# Side-chain replacements in a nanobody against a phage ABA sandwich protein

The starting design is a 118-residue nanobody (VHH) modelled against a strand-built surface of a phage ABA sandwich domain-containing protein from Pseudomonas. All structures and binding effects described here are computed, not measured.

Target sequence, possibly a single domain of the protein: MDDREMLYLAAEAAGLRCNGHYPDKNGYVCLSSHTFSSGYFSPLDFNTGHALILQARLGISIDMNVVTERGFQTGWVQAYHDDGRACEDVTGGRAESAICRAIVRAAAAIREARP

Starting design: EVQLVESGGGLVQPGGSLRLSCAASGYTVSTNNNGWYRQAPGKGREFVAAIFSGGDTLYADSVKGRFTISRDNSKNTVYLQMNSLRAEDTAVYYCAALIKDDGPKTYWGQGTQVTVSS

Computed backbone of the complex, before any changes:
């Protein structure tokens, strides 16, 4: 599953209407301002806060074991729900990206579990 | 009281294998999240592997395909099978646990030394 499909499924899980016309790998589709002030859905970018919207709408729980030493982070994040879950290791020394990706992957899994 | 006791470290040649054990007490391994971290001389700790309450596993890219995390629920023990060892795997290895409903506290073992050298 590539990032475009993952993001589309995550948006669908949360009841977001994706335009689908011009996705990129980090963000997807201008949703003509129904939910987001910018008019697009970019949950993998931790600066947008869009992953938290997914988490809140879907009731996704987070467990994590993140160790910080001298500003460098390592460990893991698990996002989970009865109908979907995902695990990410912390790469690049910052947990925020792993958290966002785990939430998005869990949301996509929730959508795939629907009939 | 939660305790984690690592064992199985030692000196091994490159390409060799070791199996680390983490004997846990004060909680149930199978219903919680357990993992391994390591710390090489002069470096910070880094994540190695985790086994989650549901049985899923996760590995750092540097060890994927060479290391296997597992558990034996009857012994309340977590294992790390390390194959194809390299000099860069030399480190103190720590068992870690995150226990449900016990807050955000990570529990650590004392560490066991693994040395990979000719």
């Amino acid at each position: 599953m590539d990032d475009r499909e993952m993001l589309y499924l995550a948006a669908e899980a949360a009841g977001l209407r994706c335009n689908g016309h011009y996705p990129d790998k980090n963000g997807y589709v201008c949703l003509s301002s129904h939910t987001f002030s910018s008019g697009y859905f970019s949950p993998l970018d931790f600066n947008t806060g869009h992953a938290l919207i997914l988490q809140a709408r879907l009731g996704i729980s987070i467990d994590m074991n993140v160790v910080t030493e001298r500003g460098f982070q390592t460990g893991w994040v698990q996002a989970y729900h009865d109908d979907g879950r995902a695990c990410e290791d912390v790469t690049g020394g910052r947990a925020e990206s792993a958290i966002c990706r785990a939430i998005v992957r869990a949301a996509a899994a929730i959508r795939e579990a629907r009939p | 009281e939660v305790q984690l006791v690592e064992s199985g470290g030692g000196l091994v040649q490159p390409g060799g294998s070791l199996r680390l054990s983490c004997a846990a007490s004060g909680y149930t391994v199978s219903t919680n999240n357990n993992g391994w971290y390591r710390q090489a001389p002069g470096k910070g700790r880094e994540f190695v592997a985790a086994i989650f309450s549901g049985g899923d596993t996760l590995y750092a890219d540097s060890v994927k395909g060479r290391f296997t995390i597992s558990r034996d629920n009857s012994k309340n023990t977590v294992y790390l099978q390390m194959n194809s060892l390299r000099a860069e795997d030399t480190a103190v290895y720590y068992c870690a646990a995150l226990i449900k409903d016990d807050g955000p506290k990570t529990y650590w073992g004392q560490g066991t030394q693994v040395t990979v050298s000719s």

Residues are numbered sequentially along each chain, not by an antibody scheme. The binder's Asn33, Phe47, Ala50, Phe52, Leu58 and Leu98 gather around target Trp76. Binder Tyr37 and Thr106 hydrogen-bond to target Asn65, and binder Trp108 lies against target Val67. Salt bridges join binder Arg45 to target Glu69 and binder Asp56 to target Arg85.

Each trial modifies the working design, the best so far, and is compared with it. Replacements always refer to the binder.

## 1. Phe52Trp

Phe52, in CDR2, rests against target Trp76, Gln78 and Cys87. The predicted grip of the Phe52Trp variant on the target loosens sharply. No reliable binding arrangement emerges, perhaps because the larger indole ring does not fit the space that phenylalanine fills.

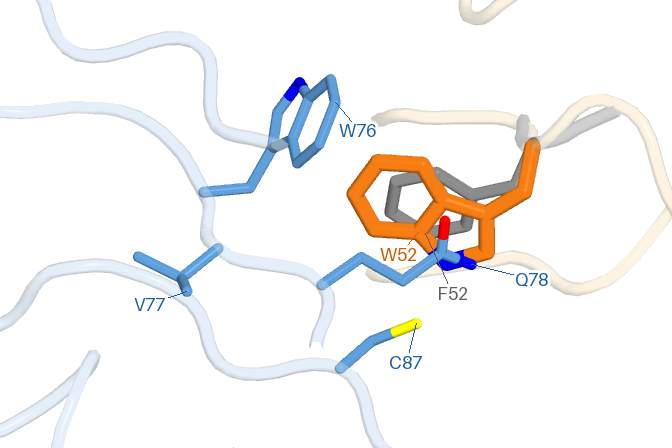
Phe52Trp beside target Trp76, Gln78 and Cys87, with the old side chain gray, the new one orange and target residues blue. These views use one predicted model apiece and draw its polar contacts as dashes; only those that persist from model to model count as bonds in the text.

## 2. Asn33Arg/Phe52Leu

Asn33, in CDR1, touches target Trp76, as does Phe52. Asn33Arg/Phe52Leu is predicted to strongly disfavor binding. The model cannot place the variant with confidence. A long, charged side chain could crowd Trp76, and leucine lacks a flat aromatic face, but the two effects cannot be separated.

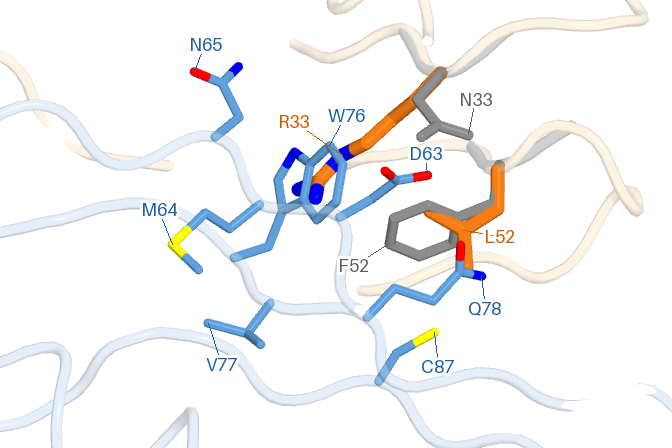
Asn33Arg/Phe52Leu with target Asp63, Asn65, Trp76, Gln78 and Cys87.

## 3. Lys105Glu

Lys105, in CDR3, makes no consistent contact with the target. Computationally, the binder carrying Lys105Glu binds comparably to the working design. Glutamate also stays clear of the target, which probably explains why reversing the charge matters so little. The replacement is not kept.

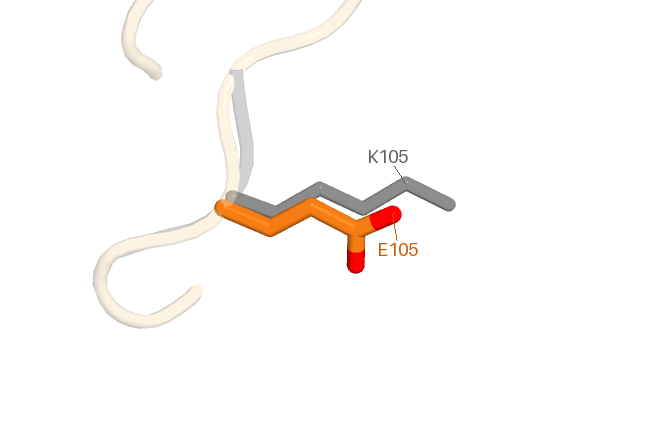
Lys105Glu, with no target residue near enough to be drawn.

## 4. Phe52Arg

This trial puts a charged side chain in place of the ring that meets target Trp76, Gln78 and Cys87. Predicted binding after Phe52Arg is much weaker. The complex has no dependable pose. Arginine probably sacrifices close ring packing while bringing charge into a largely nonpolar spot.

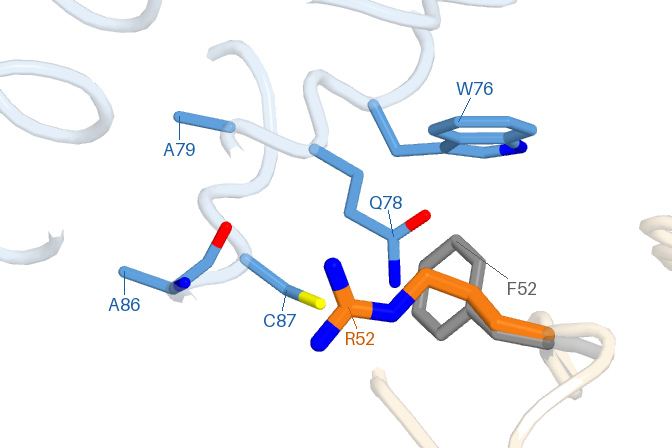
Phe52Arg with target Trp76, Gln78, Ala86 and Cys87.

## 5. Asp56Ser

Asp56, in CDR2, forms the salt bridge to target Arg85. The modelled hold of the Asp56Ser variant on the target slackens greatly. Its placement becomes uncertain. Serine is short and neutral, so the result suggests that the charge pair is an important anchor.

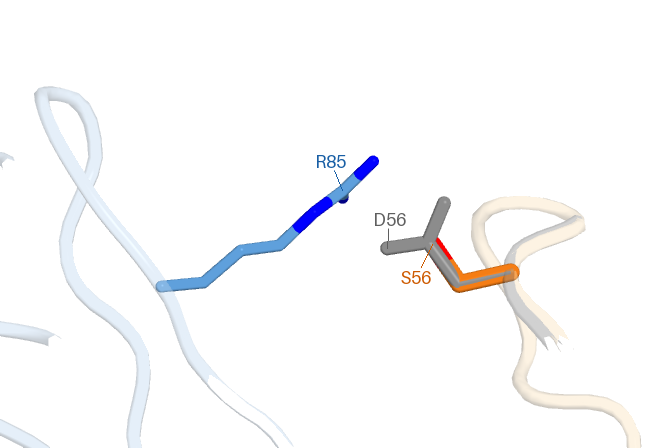
Asp56Ser with target Arg85.

## 6. Leu58His

Leu58, in CDR2, lies across target Trp76, Cys87, Glu88 and Asp89. Leu58His is expected to disfavor binding. No pose is well supported. Although the patch includes acidic residues, leucine may suit it by covering their nonpolar portions, which a polar ring would do less well.

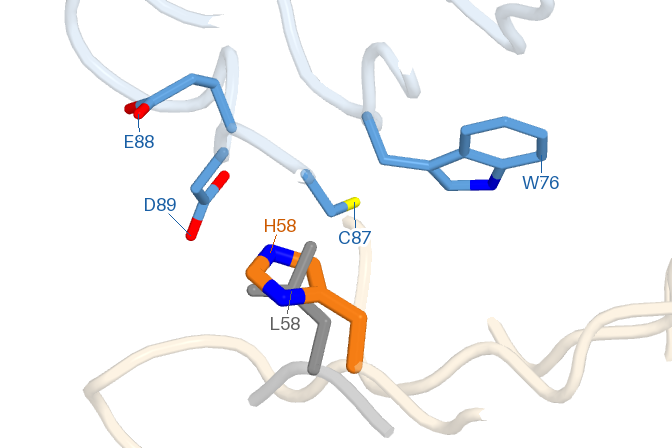
Leu58His with target Trp76, Cys87, Glu88 and Asp89.

## 7. Asn33Phe

Here Asn33, beside target Trp76, alone gives way to an aromatic residue. Computationally, the binder carrying Asn33Phe compares very unfavorably with the working design. The model finds no convincing way to seat it. Phenylalanine may be too bulky here, and its side chain cannot form conventional hydrogen bonds.

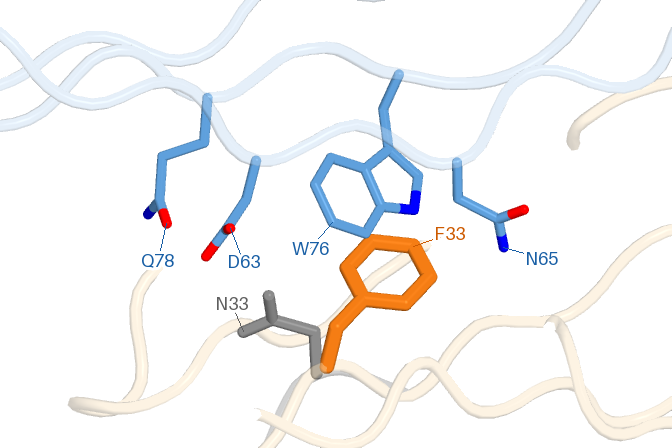
Asn33Phe with target Asp63, Asn65, Trp76 and Gln78.

## 8. Phe52Ile/Asp56Leu

Phe52 covers target Trp76, Gln78 and Cys87, while Asp56 pairs with target Arg85. Binding after Phe52Ile/Asp56Leu is predicted to be far weaker. The binder's position is unresolved. Losing the acid may be enough, as Asp56Ser suggests, so the cost of isoleucine remains unknown.

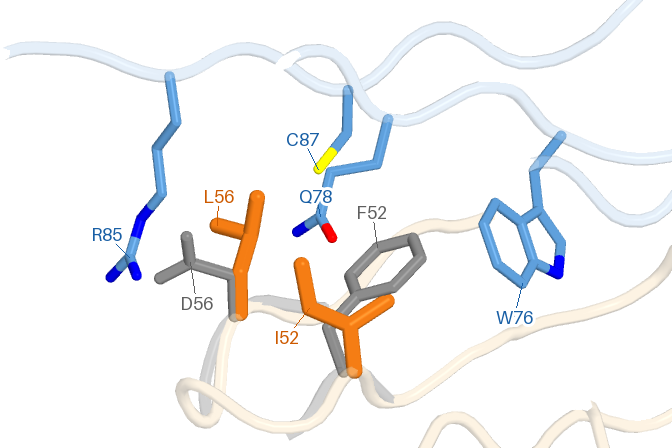
Phe52Ile/Asp56Leu with target Trp76, Gln78, Arg85 and Cys87.

## 9. Asn33His

This trial exchanges the Asn33 amide, which touches target Trp76, for an imidazole ring. The predicted grip of the Asn33His variant tightens. His33 keeps the Trp76 contact and also packs against and hydrogen-bonds to target Asp63. A compact, polar ring seems to serve both neighbors in a way phenylalanine cannot. This variant becomes the working design.

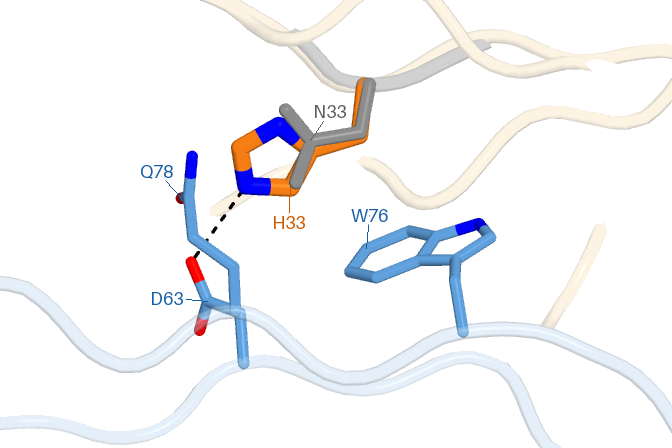
Asn33His with target Asp63, Trp76 and Gln78.

## 10. Ala96Leu

Ala96, at the base of CDR3, has no lasting contact with the target. Ala96Leu has a neutral influence on predicted binding. Leu96 reaches target Asn65, and binder Lys100 gains a salt bridge to target Asp63. These additions bring no evident benefit, for reasons the contacts do not reveal, and Ala96 stays.

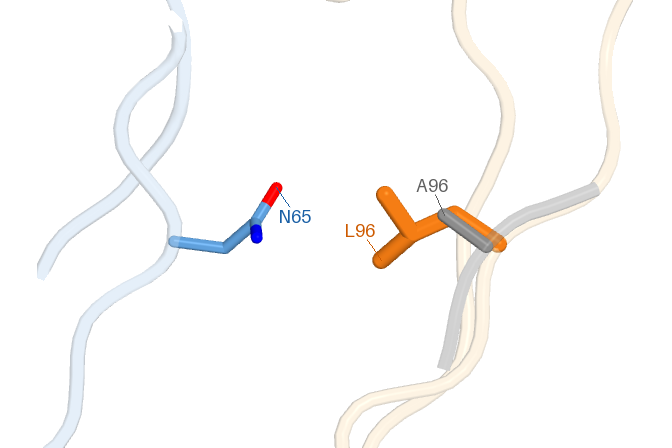
Ala96Leu with target Asn65.

## 11. Gly54Phe

Gly54, in CDR2, only grazes target Arg85. Computationally, the binder carrying Gly54Phe compares favorably with the working design. The new ring packs against Arg85, and binder Tyr37 adds packing against target Asn65. Phenylalanine probably covers surface that glycine left open, and aromatic rings generally pair well with arginine. Phe54 joins His33 in the working design.

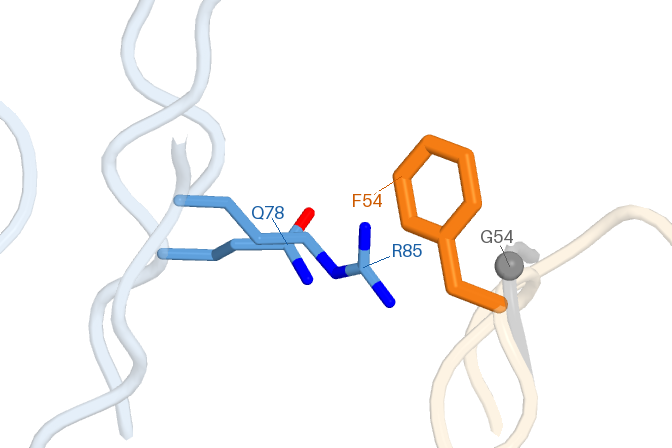
Gly54Phe with target Gln78 and Arg85.

## 12. Leu58Lys

In the working design, Leu58 contacts target Cys87, Glu88 and Asp89. Predicted binding after Leu58Lys is much weaker. No trustworthy pose appears, despite the nearby acids that might attract lysine. Together with Leu58His, this suggests that nonpolar packing matters more here than charge complementarity.

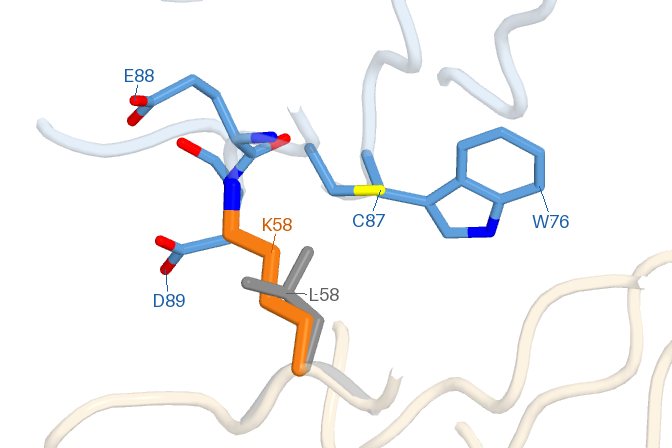
Leu58Lys with target Trp76, Cys87, Glu88 and Asp89.

## 13. Ser53Arg/Pro104Ile

Neither Ser53 in CDR2 nor Pro104 in CDR3 regularly touches the target. The modelled grip of the Ser53Arg/Pro104Ile variant tightens. Arg53 just brushes target Asp63 and Tyr80, while Ile104 makes no stable contact. Binder Phe54 gains packing against target Gln78 and Tyr80, and Phe52 against Gln78.

Elsewhere, binder Tyr37 leaves target Val67, binder Phe47 stops packing against target Thr74, and binder Thr106 loses its hydrogen bond to target Asn65. The binder may be settling toward its CDR2 side, but neither replacement can be credited alone. Both enter the working design.

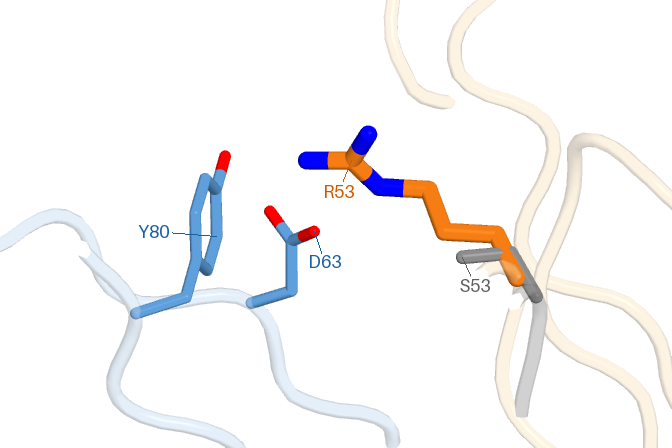
Ser53Arg with target Asp63 and Tyr80.

## 14. Lys105Arg

Lys105 still has no persistent partner on the target. Lys105Arg is predicted neither to favor nor to disfavor binding. Arginine finds no partner either, so this position appears to lie outside the interface, as with glutamate. Lys105 is retained.

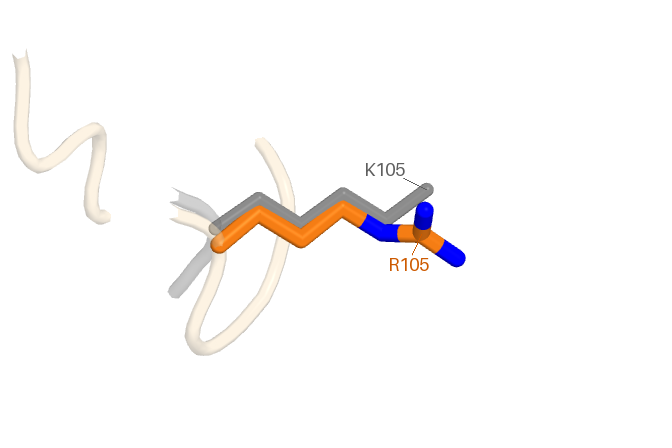
Lys105Arg, with no target residue within drawing distance.

## 15. His33Tyr

His33 hydrogen-bonds to target Asp63 and packs against Asp63 and Trp76. Computationally, the binder carrying His33Tyr binds far less favorably than the working design. Tyr33 preserves those contacts and, like binder Asp56, gains a hydrogen bond to target Gln78.

However, binder Arg45 loses packing against target Glu69, binder Leu98 leaves Asp63, and binder Lys100 loses a hydrogen bond to target Tyr80. The larger ring may disturb the surrounding fit, consistent with the phenylalanine result. His33 remains.

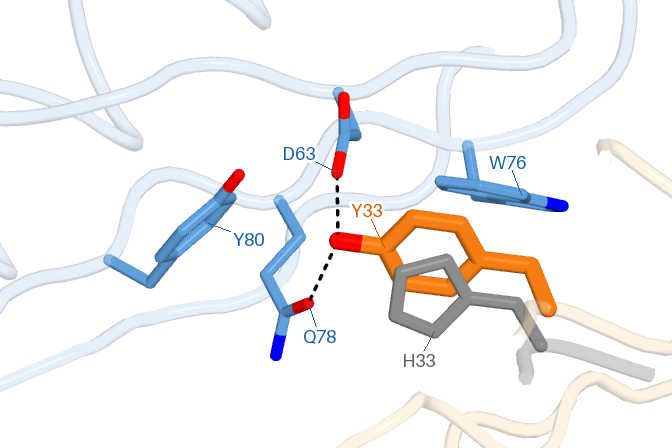
His33Tyr with target Asp63, Trp76, Gln78 and Tyr80.

## 16. Phe52Asn/Phe54Gln

Phe52 lies against target Trp76, Gln78 and Cys87, and Phe54 against target Gln78, Tyr80 and Arg85. Expected binding after Phe52Asn/Phe54Gln is far weaker. The model settles on no clear pose. Polar amides probably cannot replace the broad surface of the two rings, although each replacement's share is unknown.

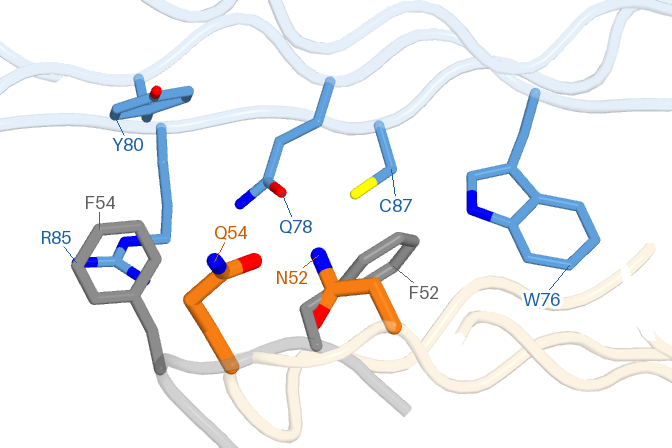
Phe52Asn/Phe54Gln with target Trp76, Gln78, Tyr80, Arg85 and Cys87.

## 17. Leu98Phe/Lys100Arg

In CDR3, Leu98 touches target Asp63 and Trp76. Lys100 packs against Asp63, forms a salt bridge with it and hydrogen-bonds to target Tyr80. The predicted grip of the Leu98Phe/Lys100Arg variant loosens. Phe98 contacts Trp76 and target Asn65, while Arg100 keeps the polar bonds but no longer packs against Asp63.

Binder Leu58, Ile104 and Thr106 gain contacts with target Trp76, Asp63 and Asn65, respectively. Binder Tyr37, however, loses its hydrogen bond to the Asn65 backbone and its packing against Asn65 and Thr74. The bulkier pair may disrupt this framework contact, and neither replacement is kept.

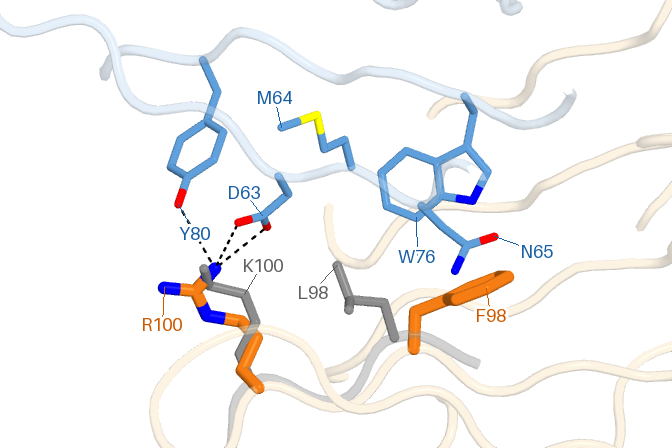
Leu98Phe/Lys100Arg with target Asp63, Asn65, Trp76 and Tyr80.

## The best design

The best design carries Asn33His/Ser53Arg/Gly54Phe/Pro104Ile. It is predicted to bind far better than the starting design, with a confidently modelled interface.

Final sequence: EVQLVESGGGLVQPGGSLRLSCAASGYTVSTNHNGWYRQAPGKGREFVAAIFRFGDTLYADSVKGRFTISRDNSKNTVYLQMNSLRAEDTAVYYCAALIKDDGIKTYWGQGTQVTVSS

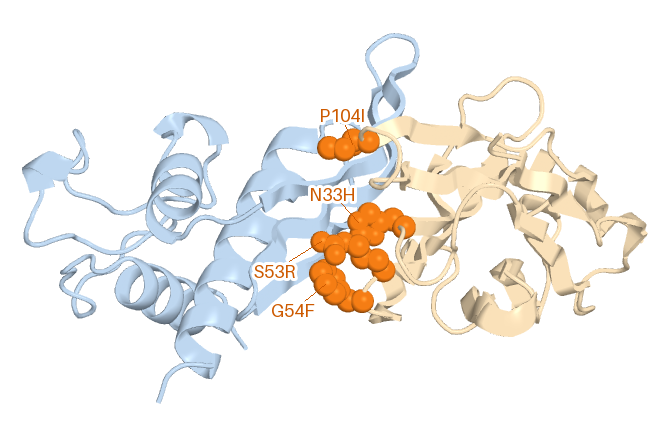
The whole final complex, with the target pale blue, the binder pale orange and the side chains that differ from the start as orange spheres.

## What the target wants from a binder

The predictions favor close packing around target Trp76, bordered by polar contacts. At binder position 33 they favor a small, hydrogen-bonding ring, histidine, that reaches target Asp63. In CDR2 they favor phenylalanine at 52 against target Trp76, Gln78 and Cys87, and phenylalanine at 54 against target Gln78, Tyr80 and Arg85. They also favor an acid at 56 to pair with Arg85 and nonpolar leucine at 58.

Binder Leu98 and Lys100, beside target Asp63, are preferred to the bulkier pair tried, while Arg53 and Ile104 are supported only in combination. Binder Tyr37, Arg45, Phe47, Ala50 and Trp108 complete the modelled interface but were never varied.

The predictions argue against larger rings at 33, tryptophan or arginine at 52, loss of the charge at 56, and polar or basic residues at 58. The replacements tried at 96 and 105 make little difference, and added contacts alone do not ensure stronger predicted binding.